# Nanobody edits against PHD finger protein 21A

The target is PHD finger protein 21A, represented here by a sequence that may cover only one domain. Its binding site lies on helices and mixes hydrophobic and polar side chains.

Target sequence: MELQTLQEALKVEIQVHQKLVAQMKQDPQNADLKKQLHELQAKITALSEKQVGKLGIFLTHVLKICLLQATKTTAKSFLV

The starting binder is a 125-residue nanobody (VHH): QVQLVETGGGLVQAGGSLRLSCAASGRSISNDFMAWFRQAPGTEREFVALIGWGGTDDYADSVKGRFVISRDNDKNMAYLQMNSLKSEDTAIYYCGAFKFDYERMSPPDHFIQYWGQGTQVTVSS

The two are predicted to dock like this:
């Protein structure tokens, strides 16, 4: 397990998250985007746990807040 | 640079309440994410609660519905209201702060940039 490879993978997945959030702003009720974001957040959590252990779940909560702030009212309906 | 000091810990009976305070100095934290973590002996430090600069909050599942994070930017403070306390909540509680410009920067290697010294919370059953 190589730290630099995990850090690079995490940065790529966060950049994908940023792009998906931009798409959610344009289409906030898109079920496919909601599913993709949920799956991506799980992937980011797993990568973070490999790098920094259980503190990596913290990053998932940060990204959830960033999504909510970027999409406001629609982000609230995003929660199960 | 910012310095964080936690207060408000102590001994409380199960079912009781405590309010933790996190005082920041050195700079304004109004643009930071503020967070609480905790660590019991023999365990990893774990996330408890997070609040963004816009006031949106989120919680670990184990405390959701019992704990409330808040902030007062005018006083440069963050708070953790802990209700319905359980023996499992016994831990040292740490306040943390970080900046993350999600739309303009790549993620840093370490998110929590500043930590307090911690305050002990002990819940007797």
């Amino acid at each position: 397990m190589e730290l630099q490879t995990l850090q690079e993978a995490l940065k790529v997945e966060i950049q994908v998250h940023q792009k998906l959030v931009a798409q959610m702003k344009q289409d906030p009720q898109n079920a496919d985007l909601k599913k993709q974001l949920h799956e991506l957040q799980a992937k980011i959590t797993a990568l973070s746990e490999k790098q920094v252990g259980k503190l990596g779940i913290f990053l998932t909560h940060v990204l959830k807040i960033c999504l909510l702030q970027a999409t406001k009212t629609t982000a609230k309906s995003f929660l199960v | 640079q910012v310095q964080l000091v936690e207060t408000g810990g102590g001994l409380v009976q199960a079912g009781g309440s405590l309010r933790l305070s996190c005082a920041a100095s050195g700079r304004s934290i109004s643009n930071d994410f503020m967070a609480w973590f905790r660590q019991a002996p023999g365990t990893e430090r774990e996330f408890v609660a997070l609040i963004g600069w816009g006031g949106t909050d989120d919680y670990a599942d184990s405390v959701k519905g019992r704990f409330v994070i808040s902030r007062d930017n005018d006083k440069n403070m963050a708070y953790l209201q802990m209700n319905s306390l359980k023996s499992e909540d016994t831990a040292i509680y740490y306040c943390g702060a970080f900046k993350f410009d999600y739309e303009r920067m790549s993620p840093p290697d370490h998110f929590i940039q500043y930590w307090g010294q911690g305050t002990q919370v002990t819940v007797s059953s």

Numbering is sequential along each chain, without an antibody scheme. All structures and binding effects here are computed, not measured. Each step edits the working design, the best so far, and is compared with it.

## Step 1: Phe33Tyr + Ile112Met

Phe33Tyr + Ile112Met is computed to be neutral, leaving the working design unchanged. In CDR1, Phe33 packs against target Val62 and Ile65, whereas tyrosine only grazes target Val62 and Cys66. In CDR3, Met112 loses the isoleucine's contact with target Phe58. New CDR3 packing on target Ile14 and Leu59 may compensate.

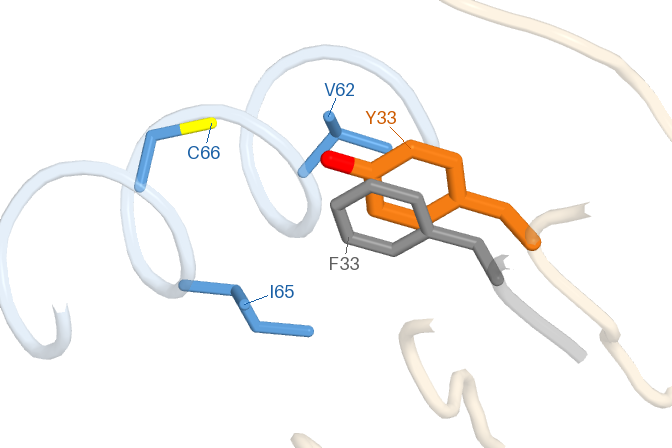
Phe33Tyr, with the old side chain gray, the new one orange, and target Val62, Ile65 and Cys66 blue. Throughout, dashed lines are the polar contacts of just the one model drawn; the description keeps to bonds found in a majority of the models.

## Step 2: Tyr102Phe + Ser106Arg

Tyr102Phe + Ser106Arg, both in CDR3, is computed to be unfavorable and is dropped. Tyr102 hydrogen-bonds to target His17 and Gln18 and packs against them and target Val21, Leu63 and Cys66. Ser106 has no stable contact. The variant cannot be placed reliably, so either the missing hydroxyl or the bulky arginine could be responsible.

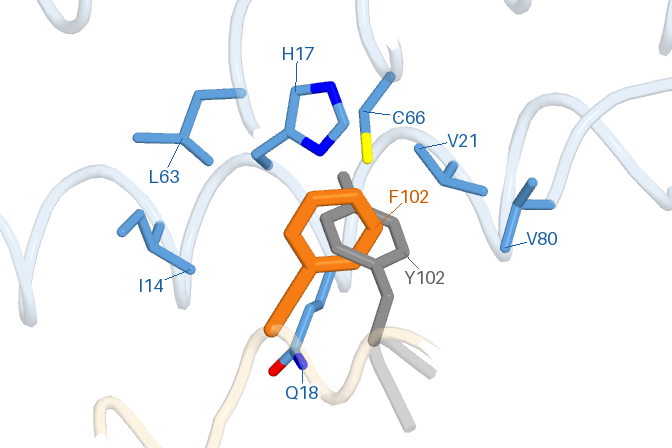
Tyr102Phe with target residues including His17, Gln18, Leu63 and Cys66.

## Step 3: Asp109Glu + Phe111Met

The computed effect of Asp109Glu + Phe111Met is neutral, and neither CDR3 edit is kept. Position 109 gives up a marginal contact with target Gln51, while position 111 trades target Leu59 for Phe58. Methionine, also hydrophobic, appears to be an acceptable substitute.

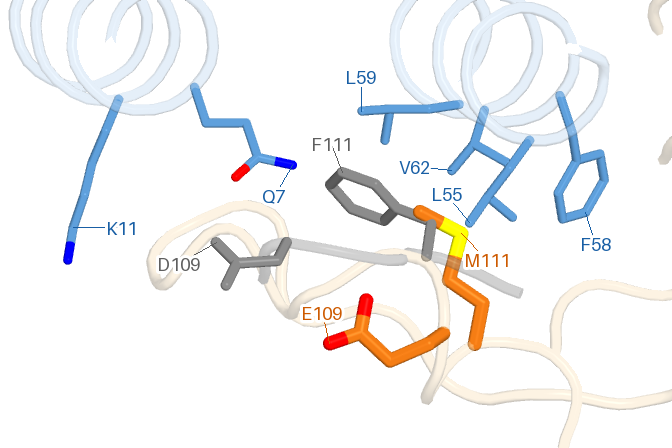
Asp109Glu + Phe111Met with target residues including Leu55, Phe58 and Leu59.

## Step 4: Trp53Asp + Gly54Asp

Trp53Asp + Gly54Asp is computed to be favorable and becomes the working design. The original CDR2 residues only brush target Gln69. Both aspartates hydrogen-bond to it, and Asp54 also packs against it. Carboxylates are good acceptors for a glutamine amide, which may explain the gain. The pose also shifts: binder Tyr102 loses its backbone-mediated hydrogen bonds but joins Met105 in packing on target Ile14.

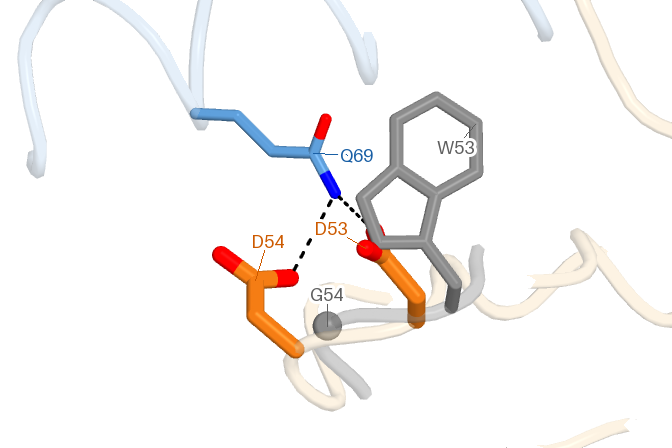
Trp53Asp + Gly54Asp beside target Gln69.

## Step 5: Leu50Phe + Tyr102Ile

Leu50Phe + Tyr102Ile is rejected, as it is computed to be strongly unfavorable. Leu50 in CDR2 sits against target Phe58, His61, Val62 and Ile65, where a larger ring may not fit. Isoleucine at 102 cannot reproduce the tyrosine's hydrogen bond to target His17. No dependable pose emerges to distinguish these explanations.

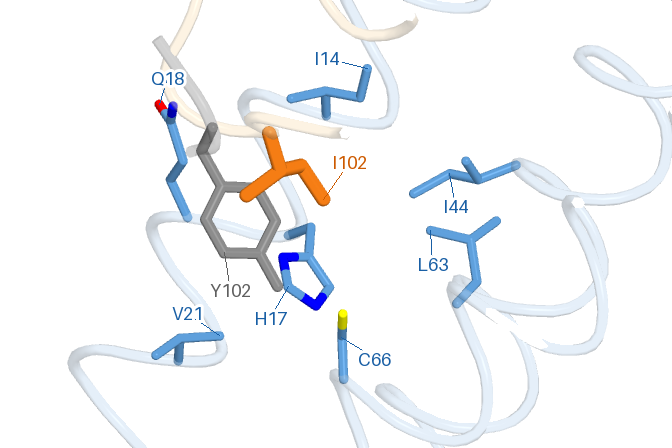
Tyr102Ile with target residues including Ile14, His17, Gln18 and Leu63.

## Step 6: Phe111Asp + Ile112Glu

Phe111Asp + Ile112Glu is computed to be highly unfavorable and is discarded. Both original CDR3 residues pack on target Phe58, and Phe111 also reaches target Leu59. The variant's placement is uncertain, but burying carboxylates against these nonpolar side chains would probably cost hydration with little in return.

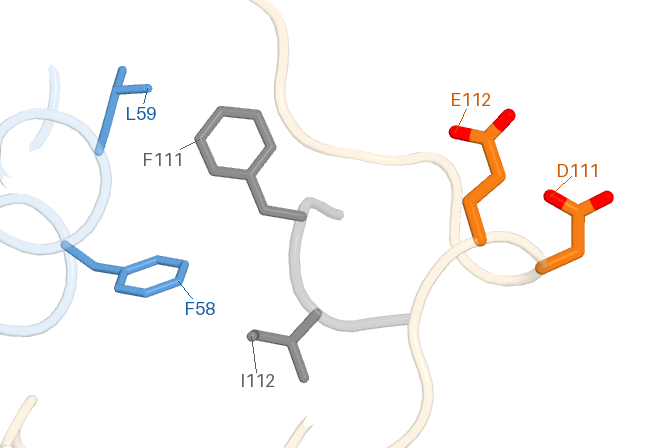
Phe111Asp + Ile112Glu, laid onto the earlier design's pose, with target Phe58 and Leu59.

## Step 7: Leu50Phe + Asp58Tyr

For Leu50Phe + Asp58Tyr, the computed effect is strongly unfavorable, so the working design stands. Binder Asp58 in CDR2 hydrogen-bonds to target His61 and forms a salt bridge with target Lys64. Tyrosine removes that charge, while Phe50 may crowd the adjoining hydrophobic patch. Without a credible pose, both remain conjectures.

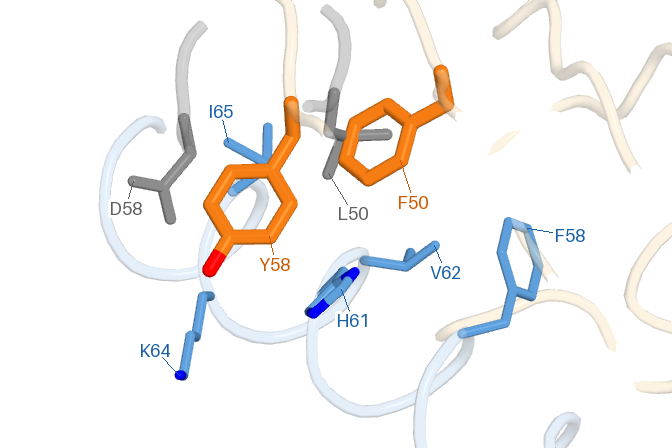
Leu50Phe + Asp58Tyr with target Phe58, His61, Val62, Lys64 and Ile65.

## Step 8: Asp58Leu + Tyr102Leu

Asp58Leu + Tyr102Leu is computed to be very unfavorable and is not kept. The variant has no reliable pose. Leucine side chains can neither hydrogen-bond to target His61 and His17 nor pair with target Lys64, so the binder plausibly loses polar anchors in both CDR2 and CDR3.

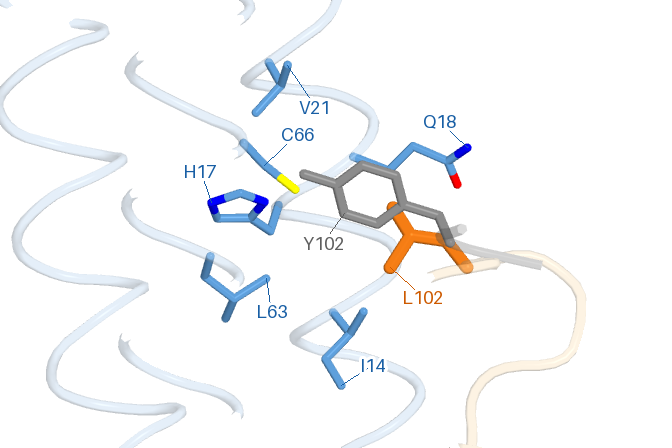
Tyr102Leu with target residues including His17, Gln18 and Leu63.

## Step 9: Asp54Thr + Pro108Ser

Asp54Thr + Pro108Ser is computed to be unfavorable and is set aside. Thr54 still hydrogen-bonds to target Gln69 but stops packing against it. In CDR3, Ser108 loses the proline's contacts with target Val52 and Leu59. The pose shifts, costing binder Phe37 its packing on target Leu55 and binder Leu50 its packing on target Phe58. These hydrophobic losses may outweigh the gains elsewhere.

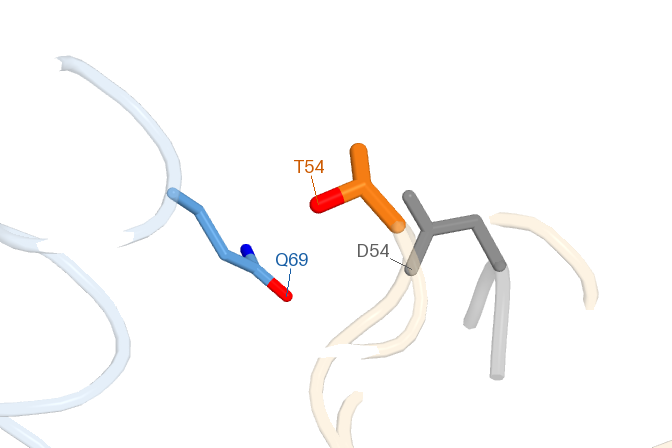
Asp54Thr beside target Gln69.

## Step 10: Phe98Pro + Ile112Met

With Phe98Pro + Ile112Met, the computed change is unfavorable, and the working design stays. Phe98 in CDR3 spans target Phe58 and Val62, but proline reaches only the former, and Met112 again loses target Phe58. Binder Phe100 and Tyr102 also lose packing. Since Ile112Met was tolerated in step 1, proline is the likelier cause, though neither edit is tested alone.

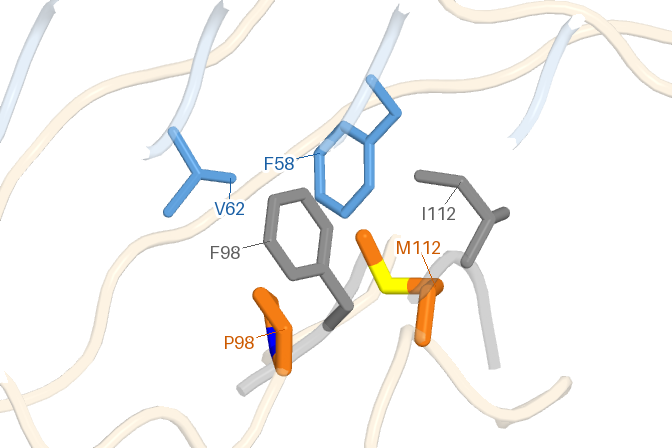
Phe98Pro + Ile112Met with target Phe58 and Val62.

## Step 11: Pro108Gly + Phe111Met

Pro108Gly + Phe111Met is computed to be strongly favorable and is carried forward. Gly108 only skims the target where proline packed on Val52 and Leu59. However, binder Pro107 gains packing on target Leu10, Ser48 and Gln51, and Met111 adds target Val62 to the phenylalanine's contacts with Phe58 and Leu59. A small, flexible glycine may let CDR3 settle more closely. Phe111Met was part of a neutral pair in step 3, so it may depend on this new context.

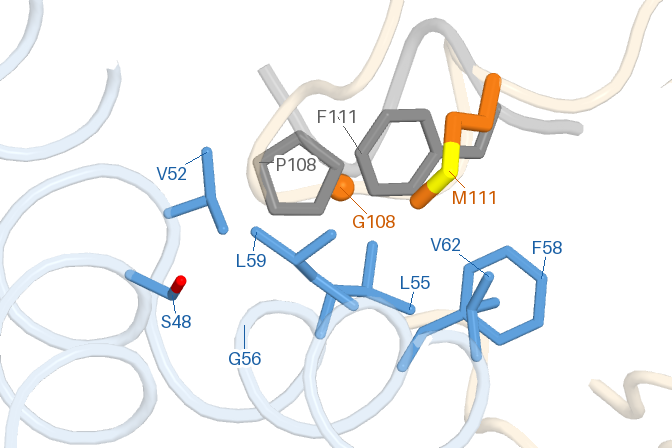
Pro108Gly + Phe111Met with target residues including Val52, Leu55, Phe58, Leu59 and Val62.

## Step 12: Gly52Leu + Asp57Asn

Gly52Leu + Asp57Asn is computed to be highly unfavorable and is dropped. Both original CDR2 residues lie just within reach of target Ile65, and Gly52 also grazes target Gln69. These faint contacts do not explain the result, and the variant's pose is unresolved. Leucine might crowd or distort the loop.

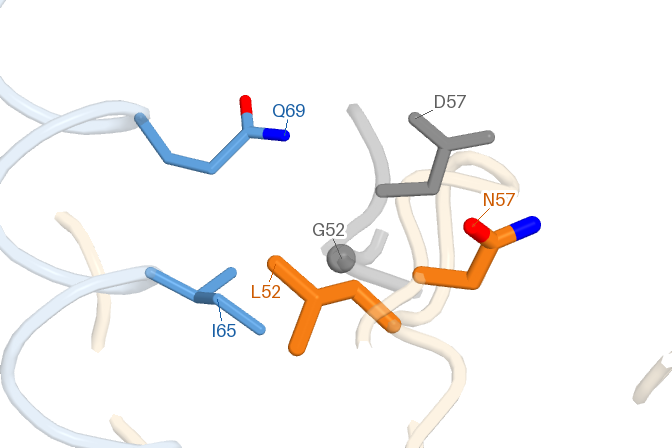
Gly52Leu + Asp57Asn with target Ile65 and Gln69.

## Step 13: Asp53His + Tyr102Asp

The pair Asp53His + Tyr102Asp is computed to be strongly unfavorable and is not adopted. His53 keeps a backbone hydrogen bond to target Gln69, but binder Asp54 loses its own. Asp102 merely brushes target Ile14 and Gln18, giving up the tyrosine's broad packing and its bond to target His17. A short, charged side chain seems unable to fill this space.

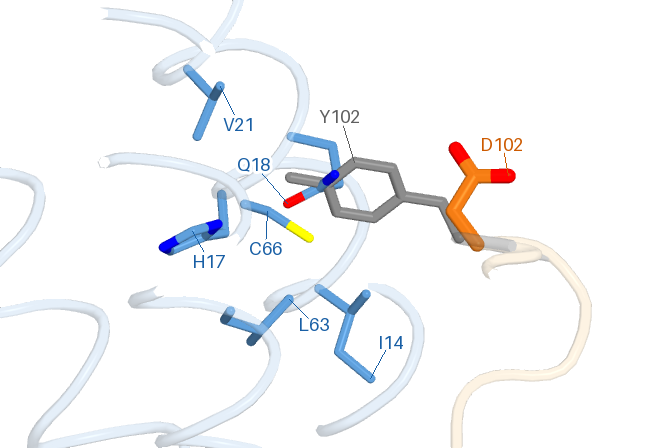
Tyr102Asp with target residues including Ile14, His17, Gln18 and Cys66.

## Step 14: Met105Ile + Ser106Gly

Met105Ile + Ser106Gly makes little computed difference, so the working design is retained. In CDR3, isoleucine packs on target Ile14 and Leu59 as methionine does, and position 106 remains peripheral. Binder Tyr102 loses contact with target Leu63, apparently at little cost.

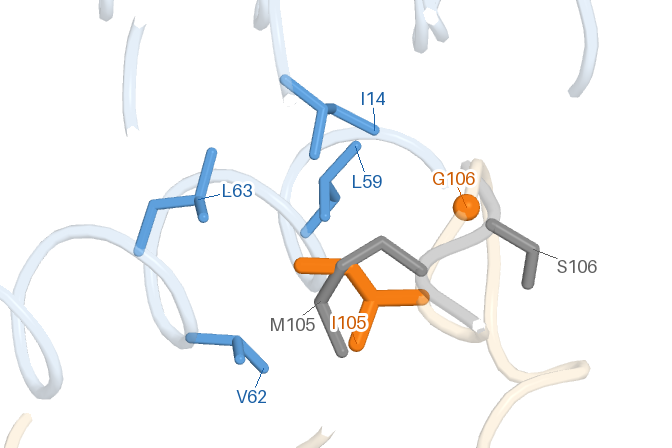
Met105Ile + Ser106Gly with target Ile14, Leu59, Val62 and Leu63.

## Step 15: Tyr102Phe + Gly108Tyr

Tyr102Phe + Gly108Tyr is computed to be very unfavorable and is rejected. Phe102 retains only packing on target Gln18. Tyr108 packs on target Val52 and Leu55, but contacts gained in step 11 disappear: binder Pro107 leaves target Ser48 and Gln51, and Met111 leaves target Val62. The added bulk may prop the loop away.

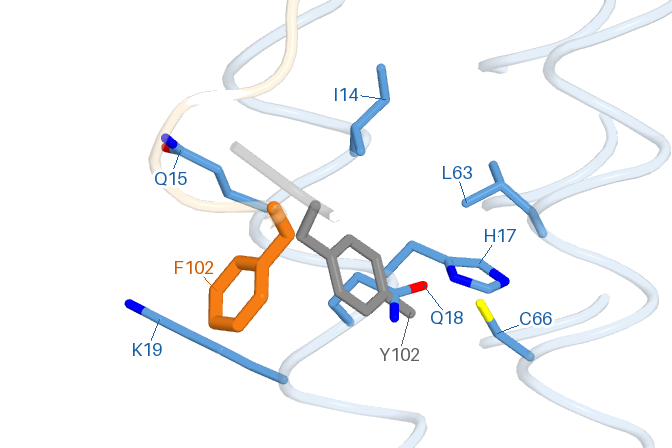
Tyr102Phe with target residues including Ile14, His17 and Gln18.

## Step 16: Thr56Lys + Tyr102Phe

Thr56Lys + Tyr102Phe is discarded after a strongly unfavorable computed result. Thr56 in CDR2 packs on target Ile65 and Leu68 and hydrogen-bonds to target Lys72, which could repel an incoming lysine. Position 102 again loses its hydroxyl. The variant cannot be positioned with confidence, leaving both explanations tentative.

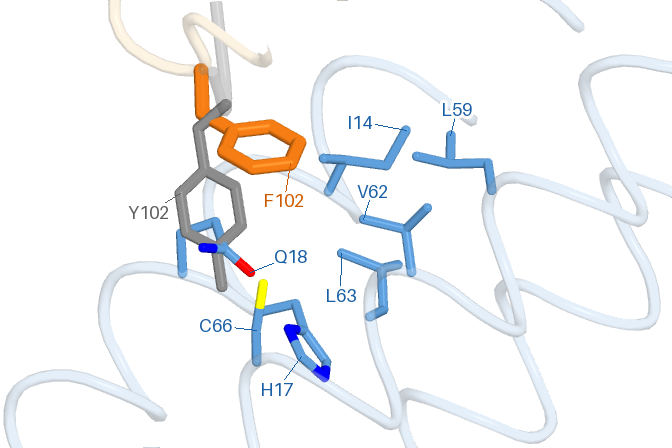
Tyr102Phe with target residues including His17, Gln18, Leu63 and Cys66.

## Step 17: Asp54Glu + Pro107Leu

Asp54Glu + Pro107Leu is computed to be highly unfavorable, and neither edit is kept. Glu54 still packs on target Gln69, now hydrogen-bonding through backbone, while binder Thr56 loses its bond to target Lys72. Leu107 makes no stable contact where proline packed on target Leu10, Ser48, Gln51 and Val52. Proline's ring may be needed to shape this turn.

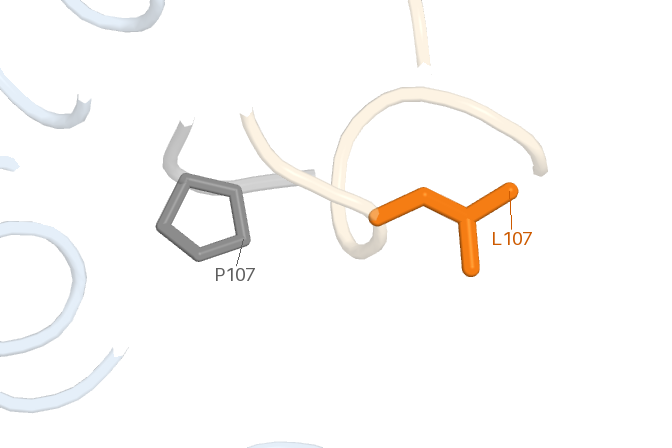
Pro107Leu, with the old binder laid onto the new pose and no target residue close enough to be drawn.

## Final design

The best design carries Trp53Asp + Gly54Asp + Pro108Gly + Phe111Met. Together these edits are computed to be strongly favorable relative to the start, with a confidently predicted interface.

Final sequence: QVQLVETGGGLVQAGGSLRLSCAASGRSISNDFMAWFRQAPGTEREFVALIGDDGTDDYADSVKGRFVISRDNDKNMAYLQMNSLKSEDTAIYYCGAFKFDYERMSPGDHMIQYWGQGTQVTVSS

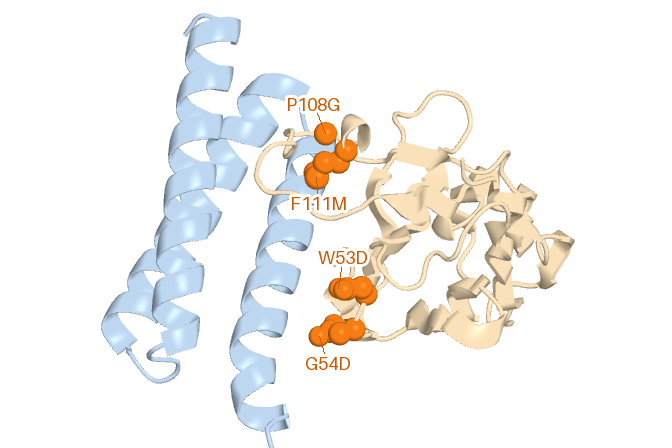
The final complex, with the target pale blue, the binder pale orange, and side chains that differ from the start as orange spheres.

## What the target wants

The predictions favor hydrophobic cover for target Leu55, Phe58, Leu59, Val62 and Ile65. The binder supplies it through framework Phe37 and Phe47 and loop residues Phe33, Leu50, Phe98, Phe100, Met111 and Ile112. Its CDR3 does best with proline at 107 and glycine at 108, while position 105 accepts methionine or isoleucine.

Around this patch, the models favor specific polar partners: binder Asp53 and Asp54 for target Gln69, Thr56 for target Lys72, and Asp58 for target His61 and Lys64. Binder Tyr102 combines aromatic packing with a hydrogen bond to target His17, and every variant replacing it is computed to be unfavorable.

Because all edits come in pairs, single-position lessons remain inferences. The predictions argue against acidic residues at binder positions 111 and 112, added bulk at 50, 52 or 108, proline at 98, lysine at 56, and loss of the charge at 58.